# Designing a minibinder against a DsbD N-terminal domain protein

The target is a thiol:disulfide interchange protein DsbD N-terminal domain-containing protein from Acidobacteriota.

Target sequence: MMKTFLAAGVLAATAAGADWSAPVEVRHDDQRCVTYRARAAGGYLSVEAVHDEGWHTYAFDNRVRALEKLAGRQSTGIDRPTELKVSGVELDGPWHQSAPKDASKPELLWFTWVFSGRAVFMAKLKGSAAGPVRISIRGQACTESTCKEINATLEVPAPDAGSGAPPAEWSGLIPVR

Starting binder: MKEFGDFYYMVLDNDEQGTMRRAARMLDEGVSIEKIKEFLEKAAQAENEEVREKARRILEKLA

In silico complex, binder last:
């Protein structure tokens, strides 16, 4: 085996350095619902949400969207939106979210937008981290019959010093209203 | 869900929000809103007070 990979191959490729956080699983009893992880890289804070089969969470602006559709009518229910609170670094502008799927039942006066499968949320960073970066996640994960309250915290690995082109997924995200 | 008996137990076993989630599932499975309202009206006449009250509240919102 060439020792060259040990000496040469370990160069700057690892300098991109910004790792994903340890994943945090939201569980309802022994069933996994959704798994979150985050990273801060290239001037962006990214959160990934991976939903187990049958589970979904709700758009950040689910309440705003639902109230617009209701147009003053009484709702049969408004699903609790996803909320992210960040400490240790400031954001420059709003979160952007994966396009949520319209899962509304207008006949029931129930208007709702969901994430399922893999969803991504991103925000631009403003300046350097002032200390450890943490993300507090609130919301609810539901199936057709049950819901689990989300109360999770991600410990985000230190941001790299990068600034550059937006991550590839950024352009496909929709600003939160 | 095609039978009122199953609907009755669904209302009994769930809170109002859970009942609404199950009703949303019924729509996805092709049950008409008219059938769901019919089942709710039957539930609103049930002997069990909890079932009766849940069904009535839902019907009022859908009126």

Every structure and binding outcome here comes from a computed prediction, not a measurement.

## Helix 2 and the charged residues facing it

Trial 1 makes the binder mutations Glu3→Thr/Ala24→Val/Arg25→Lys. Glu3 lies in a loop with no lasting target contact. On helix 2, Ala24 rests against target Lys105 and Trp110, and Arg25 forms a salt bridge with target Glu144.

Predicted affinity rises, and this design becomes the parent, the best so far, on which new mutations are made and judged. Val24 and Lys25 keep the same partners, while binder Gln17 now reaches target Trp110 and binder Ile33 reaches target Leu108. Valine may fill the space beside the tryptophan better than alanine, though the mutations cannot be credited separately.

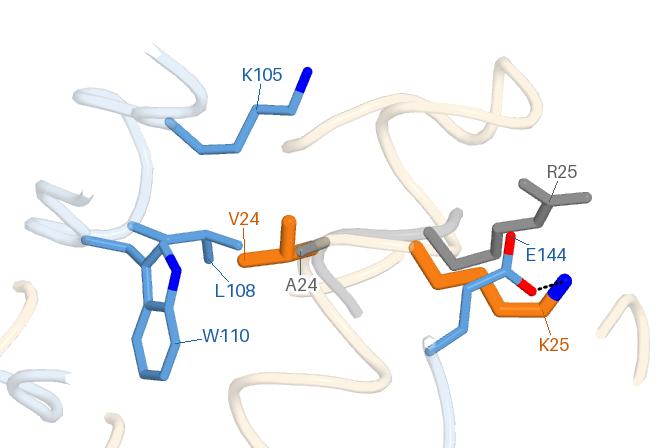
Ala24→Val/Arg25→Lys, with old side chains in gray, new ones in orange, and target Lys105, Leu108, Trp110 and Glu144 in blue. In every panel, a dashed line is a polar contact in that particular model; a bond that most other predictions lack is treated as absent in the text.

Trial 2 tests Arg21→Glu/Lys61→His/Leu62→Ile. Arg21, on helix 2, forms a salt bridge with target Asp79, hydrogen-bonds to Tyr58 and touches Trp110, Cys142, Glu144 and Cys147. On helix 4, Lys61 meets target Gln74 and Thr76, and Leu62 meets target Leu108. The modelled interface deteriorates sharply, and the parent stays. The variant has no reliable placement on the target. Repulsion between the new glutamate and target Asp79 is plausible, but the helix 4 mutations may contribute.

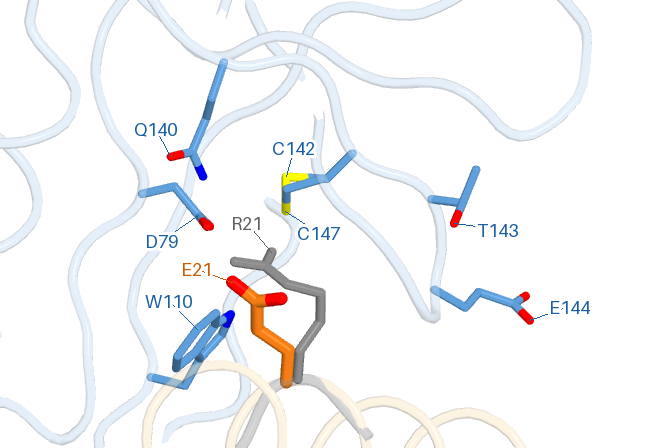
Arg21→Glu, laid onto the parent's pose, near target Asp79, Trp110, Cys142 and Cys147.

Trial 3 makes Leu27→Glu alone, replacing a helix 2 leucine that lies against target Lys105 and Leu108. Predicted affinity falls steeply, so leucine is kept. No dependable complex emerges. A nearby lysine might seem to invite an acid, but this spot probably needs nonpolar contact with the lysine's carbon chain and the target leucine.

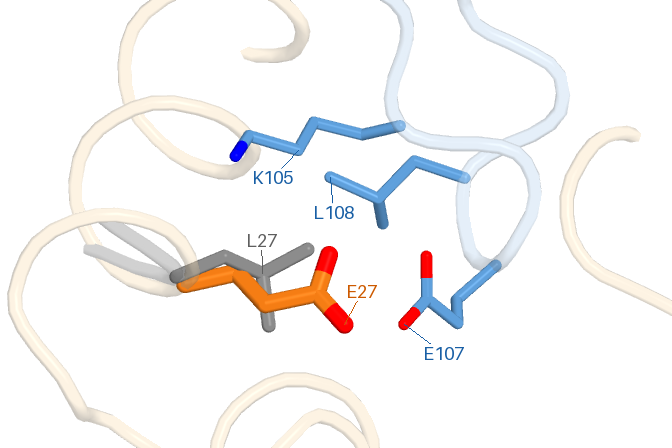
Leu27→Glu, laid onto the parent's pose, beside target Lys105, Glu107 and Leu108.

In trial 4, Arg22→Gln alters a helix 2 residue touching target Ser145. Predicted affinity is about the same, and the parent stays. Gln22 hydrogen-bonds to the backbone of target Glu144, and binder Ala23 gains contact with target Leu108. Meanwhile, binder Arg21 loses target Cys142 and binder Lys25 loses its salt bridge, so gains and losses may cancel.

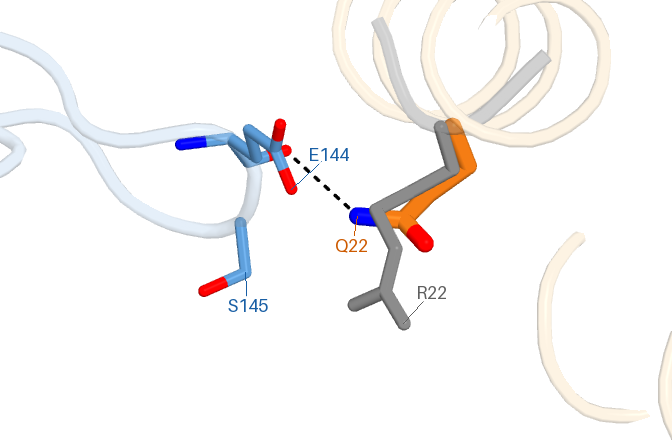
Arg22→Gln beside target Glu144 and Ser145.

## Around target Leu108 and Trp110

Trial 5 introduces Ala23→Leu on helix 2, where alanine only grazes target Leu108. The variant is predicted to bind far better and becomes the parent. Leu23 now packs against Leu108, although binder Arg21 loses its contact with target Glu144. The longer side chain probably closes a gap and shields nonpolar surface from water. Because the mutation comes alone, the gain belongs to it.

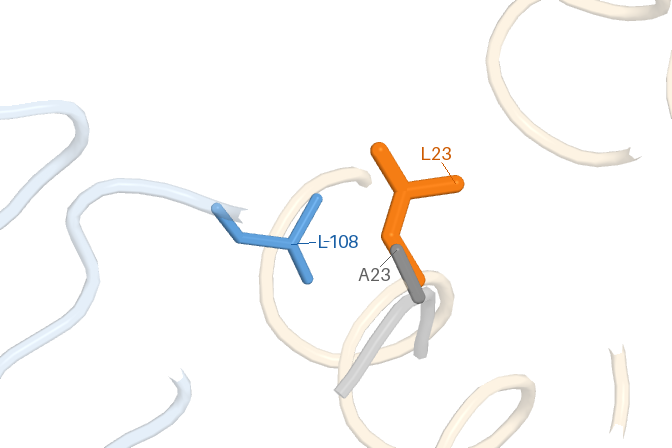
Ala23→Leu beside target Leu108.

Trial 6 combines Asp6→Glu/Lys42→Arg/Glu53→Asn on helices 1, 3 and 4, at positions without steady target contacts. The modelled interface is essentially unchanged, and the mutations are not kept. The new residues do not engage the target either, which probably explains the result.

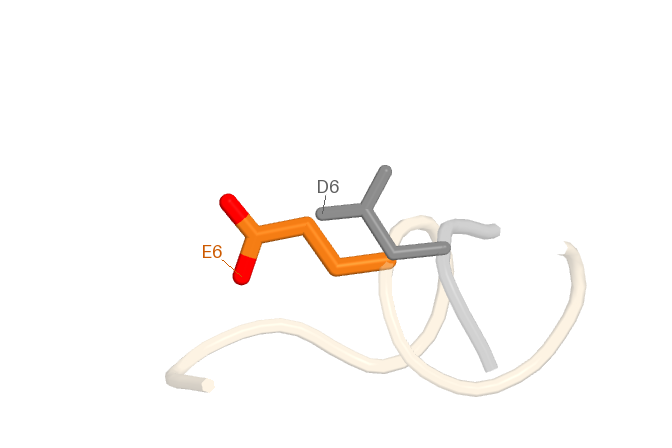
Asp6→Glu, with no target residue close enough to draw.

Trial 7 returns to helix 2 with Gln17→Met/Arg21→Ala/Val24→Thr. All three old residues touch target Trp110. Arg21 also engages target Asp79 and Cys147, and Val24 meets target Lys105. Predicted affinity decreases greatly, leaving the parent in place. The binder cannot be positioned with confidence. Alanine cannot form the salt bridge, and threonine puts a hydroxyl where valine offers a methyl; either could matter.

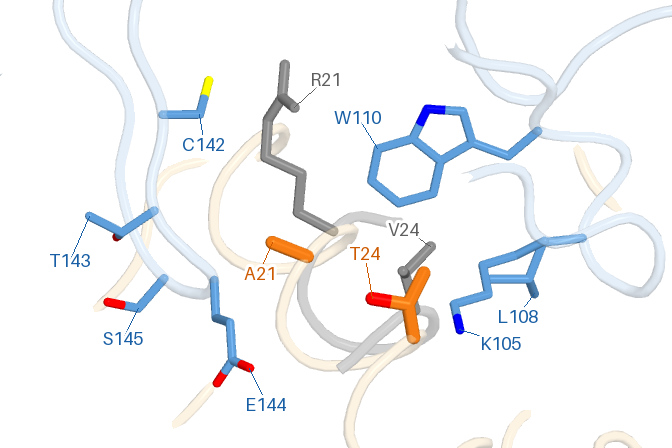
Arg21→Ala/Val24→Thr near target Lys105, Trp110 and Cys142.

Trial 8 makes Val24→Lys/Leu27→Lys/Leu62→Met. Val24 and Leu27 flank target Lys105, Val24 also touches target Trp110, and both leucines meet target Leu108. The variant is predicted to bind far worse and is dropped. Its bound position is uncertain, but two new positive charges beside a target lysine would be expected to cause repulsion and spoil nonpolar packing.

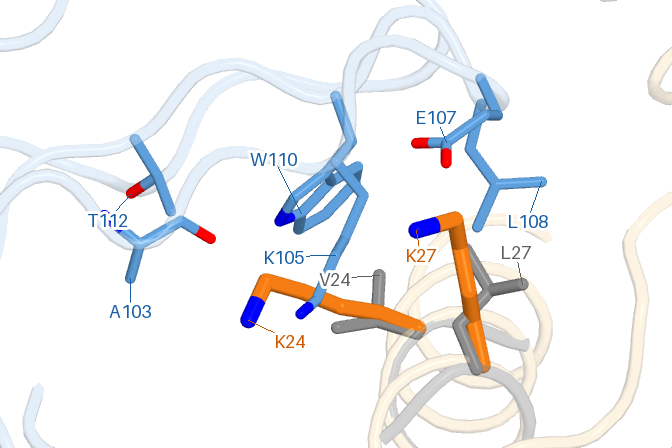
Val24→Lys/Leu27→Lys, laid onto the parent's pose, near target Lys105, Leu108 and Trp110.

Trial 9 tests Arg22→Lys/Lys25→Arg/Ile33→Leu/Leu62→Met. Arg22 hydrogen-bonds to the backbone of target Ser145, and Lys25 touches target Glu144. Ile33, on helix 3, meets target Glu107 and shares target Leu108 with Leu62.

Predicted affinity falls sharply, and the parent stays. There is no trustworthy complex whose contacts could explain why such conservative swaps cost so much. Since position 22 has tolerated glutamine and Arg25 occurs in the starting binder, altered shape at 33 or 62 is a reasonable suspect.

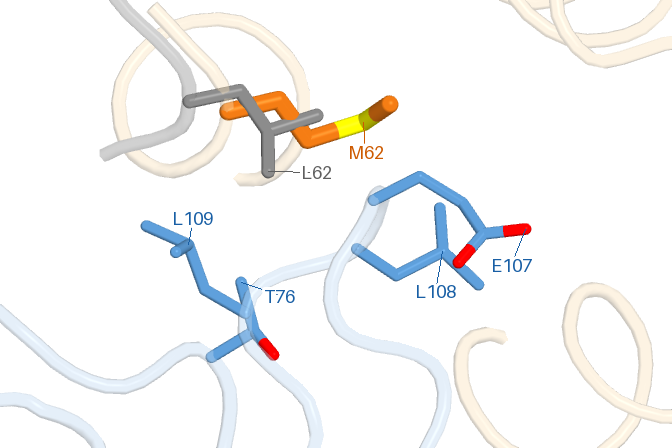
Leu62→Met near target Thr76, Glu107, Leu108 and Leu109.

Trial 10 makes only Arg21→Gly, at the residue that pairs with target Asp79 and lies against Trp110 and Cys147. The modelled interface deteriorates severely, so arginine remains. The variant finds no convincing pose. This isolates the importance of position 21, although glycine may both remove the contacts and loosen the helix.

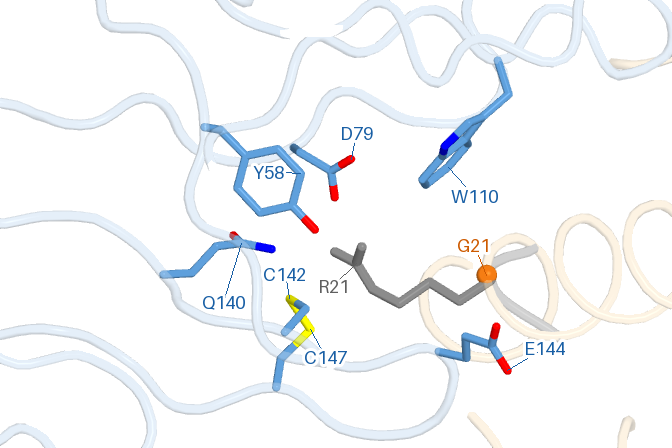
Arg21→Gly, laid onto the parent's pose, near target Tyr58, Asp79, Trp110 and Cys147.

## The periphery and the nonpolar patch

Trial 11 brings Tyr9→Gln/Thr19→Ile/Glu29→Asp/Glu50→Ser to helices 1, 2 and 4. None of the old residues touches the target consistently. Predicted affinity increases, and all four mutations pass into the parent. The new residues make no steady target contacts either, so contacts do not explain the gain. An effect on the binder's own fold is possible.

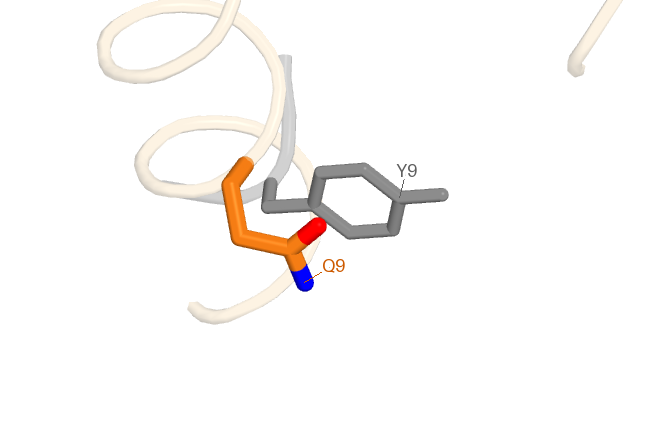
Tyr9→Gln, with no target residue near enough to show.

Trial 12 makes Met20→Phe/Leu23→Phe/Leu27→Met along helix 2. All three old residues touch target Leu108. Met20 also meets target Thr76 and Trp110, and Leu27 meets target Lys105. The design is predicted to bind worse and is set aside.

The new side chains keep those partners, and Met27 adds target Glu107. Elsewhere, binder Lys61 loses target Gln74, while target Glu144 gains contact with binder Arg21 and is no longer close to binder Asp28. These shifts give no clear explanation, but the rigid rings may fit less well than the side chains they replace.

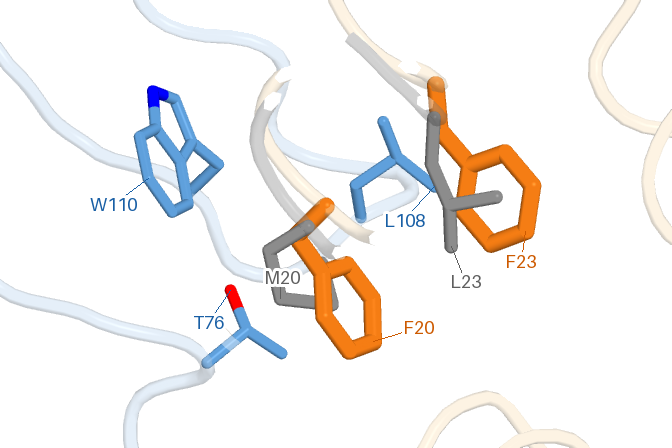
Met20→Phe/Leu23→Phe beside target Thr76, Leu108 and Trp110.

Trial 13 combines Gln17→Ser/Leu23→Tyr/Leu27→Phe/Leu62→Val. Gln17 only brushes target Ile78, Trp110 and Gln140. The three leucines gather around target Leu108, with Leu27 also against target Lys105. Predicted affinity decreases steeply, and the parent is retained. No reliable binding arrangement appears. Two aromatic rings may crowd the patch, while the shorter valine may fall short of it.

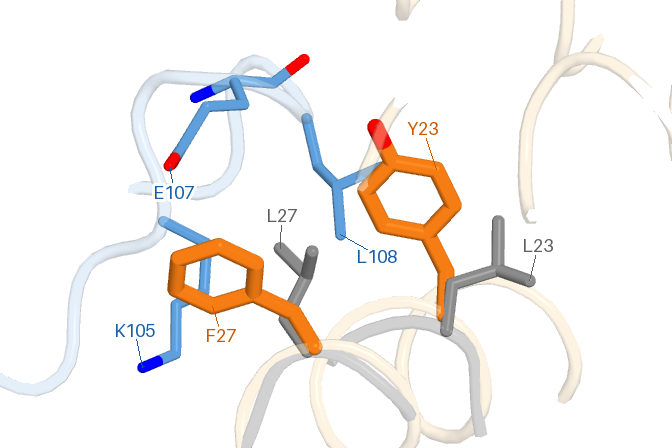
Leu23→Tyr/Leu27→Phe, laid onto the parent's pose, near target Lys105, Glu107 and Leu108.

In trial 14, Ser32→Thr changes a binder loop residue with no lasting target contact. Predicted affinity holds roughly level, and serine stays. Threonine also makes no steady contact, so its extra methyl probably has little to act on.

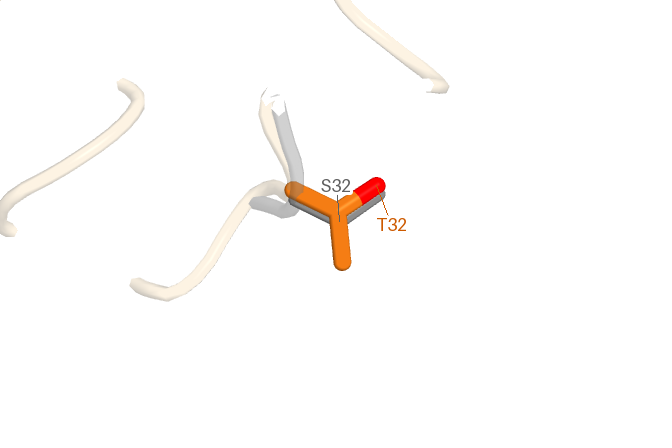
Ser32→Thr, with no target residue within drawing range.

## The Asp79 site and helices 3 and 4

Trial 15 tests Met20→Glu/Arg21→Tyr/Ile33→Leu. Met20 lies against target Thr76, Leu108 and Trp110. Arg21 engages target Asp79, Cys142 and Cys147, and Ile33 touches target Glu107 and Leu108. The variant is predicted to bind much worse and is discarded. Its placement is unresolved. Likely costs include a charge in the nonpolar patch and the loss of the aspartate's positive partner.

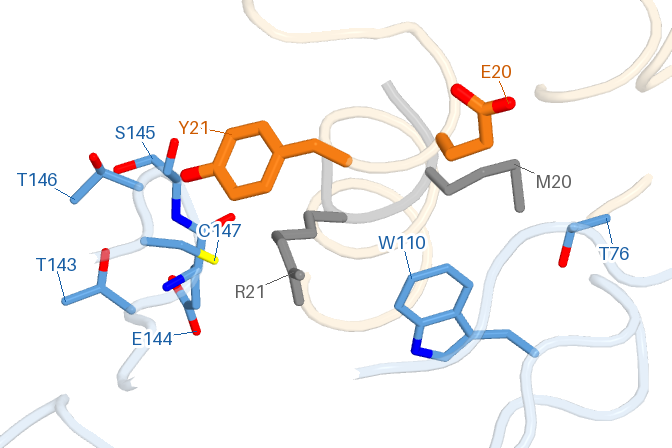
Met20→Glu/Arg21→Tyr, laid onto the parent's pose, near target Thr76, Trp110 and Cys147.

Trial 16 makes Arg21→Ala/Lys25→Gly/Lys61→Arg/Leu62→Arg. Arg21 and Lys25 form salt bridges with target Asp79 and Glu144, respectively. Lys61 touches target Gln74 and Thr76, and Leu62 touches target Leu108. The modelled interface deteriorates greatly, and the parent stands. Without a credible pose, the cause can only be inferred: both salt-bridging side chains are gone, and a charge replaces a nonpolar contact.

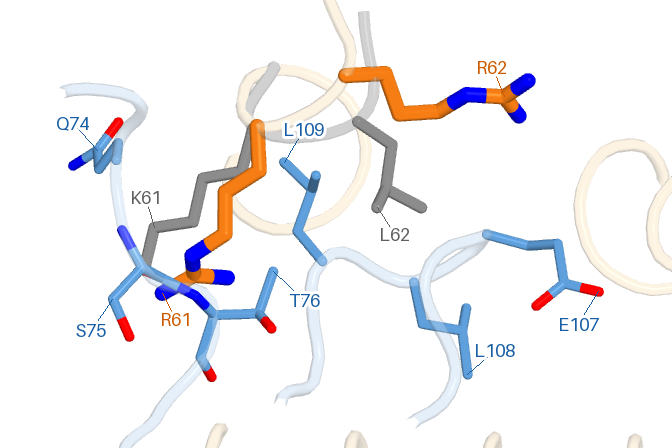
Lys61→Arg/Leu62→Arg, laid onto the parent's pose, near target Gln74, Thr76 and Leu108.

Trial 17 introduces Arg21→Asp/Arg22→Lys/Ile33→Val/Leu62→Gln. Arg21 pairs with target Asp79, Arg22 touches target Ser145, and Ile33 and Leu62 both meet target Leu108. Predicted affinity falls far below the parent's, and none of the mutations is kept. The model cannot settle on a complex. Asp21 may repel the target aspartate, while valine and glutamine would offer the target leucine less nonpolar surface.

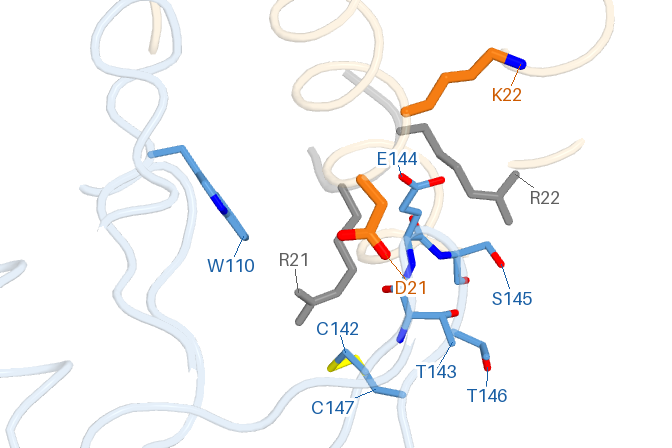
Arg21→Asp/Arg22→Lys, laid onto the parent's pose, near target Trp110, Cys142, Ser145 and Cys147.

## The whole interface

The best design comes from trial 11 and is predicted to bind far better than the starting binder. It carries Glu3→Thr/Tyr9→Gln/Thr19→Ile/Ala23→Leu/Ala24→Val/Arg25→Lys/Glu29→Asp/Glu50→Ser.

Final binder: MKTFGDFYQMVLDNDEQGIMRRLVKMLDDGVSIEKIKEFLEKAAQAENESVREKARRILEKLA

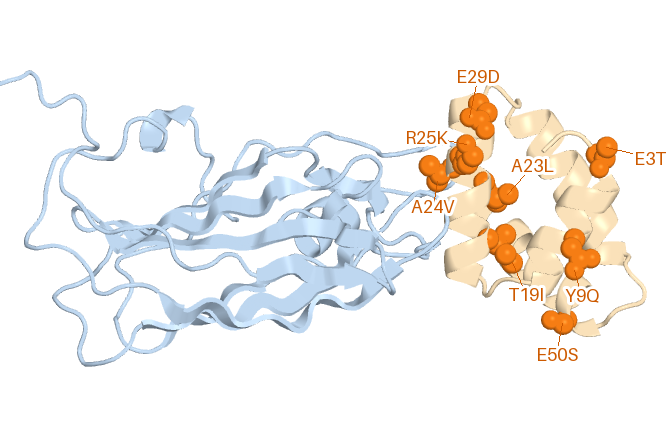
The final complex, with the target in pale blue, the binder in pale orange and side chains that differ from the start as orange spheres.

The predictions favor a binder that surrounds target Leu108 with nonpolar, nonaromatic side chains: Met20, Leu23, Leu27, Ile33 and Leu62. Single mutations support the leucines at 23 and 27, while evidence for the others comes from combinations. Binder Val24 extends this surface over target Lys105 and Trp110.

Beside that patch, the predictions favor arginine at binder position 21, paired with target Asp79 and lying against Cys142 and Cys147. Every variant that replaces it is predicted to bind far worse. The best model also pairs binder Lys25 with target Glu144 and binder Asp28 with target Lys105, and rests binder Lys61 against target Gln74 and Thr76, though none of these is tested alone.

The predictions disfavor charge at binder position 27 and, less certainly, charge at 20, 24 or 62 and aromatic rings at 20, 23 or 27. Even conservative swaps at 33 and 62 deserve caution, since they appear only in variants with far lower predicted affinity.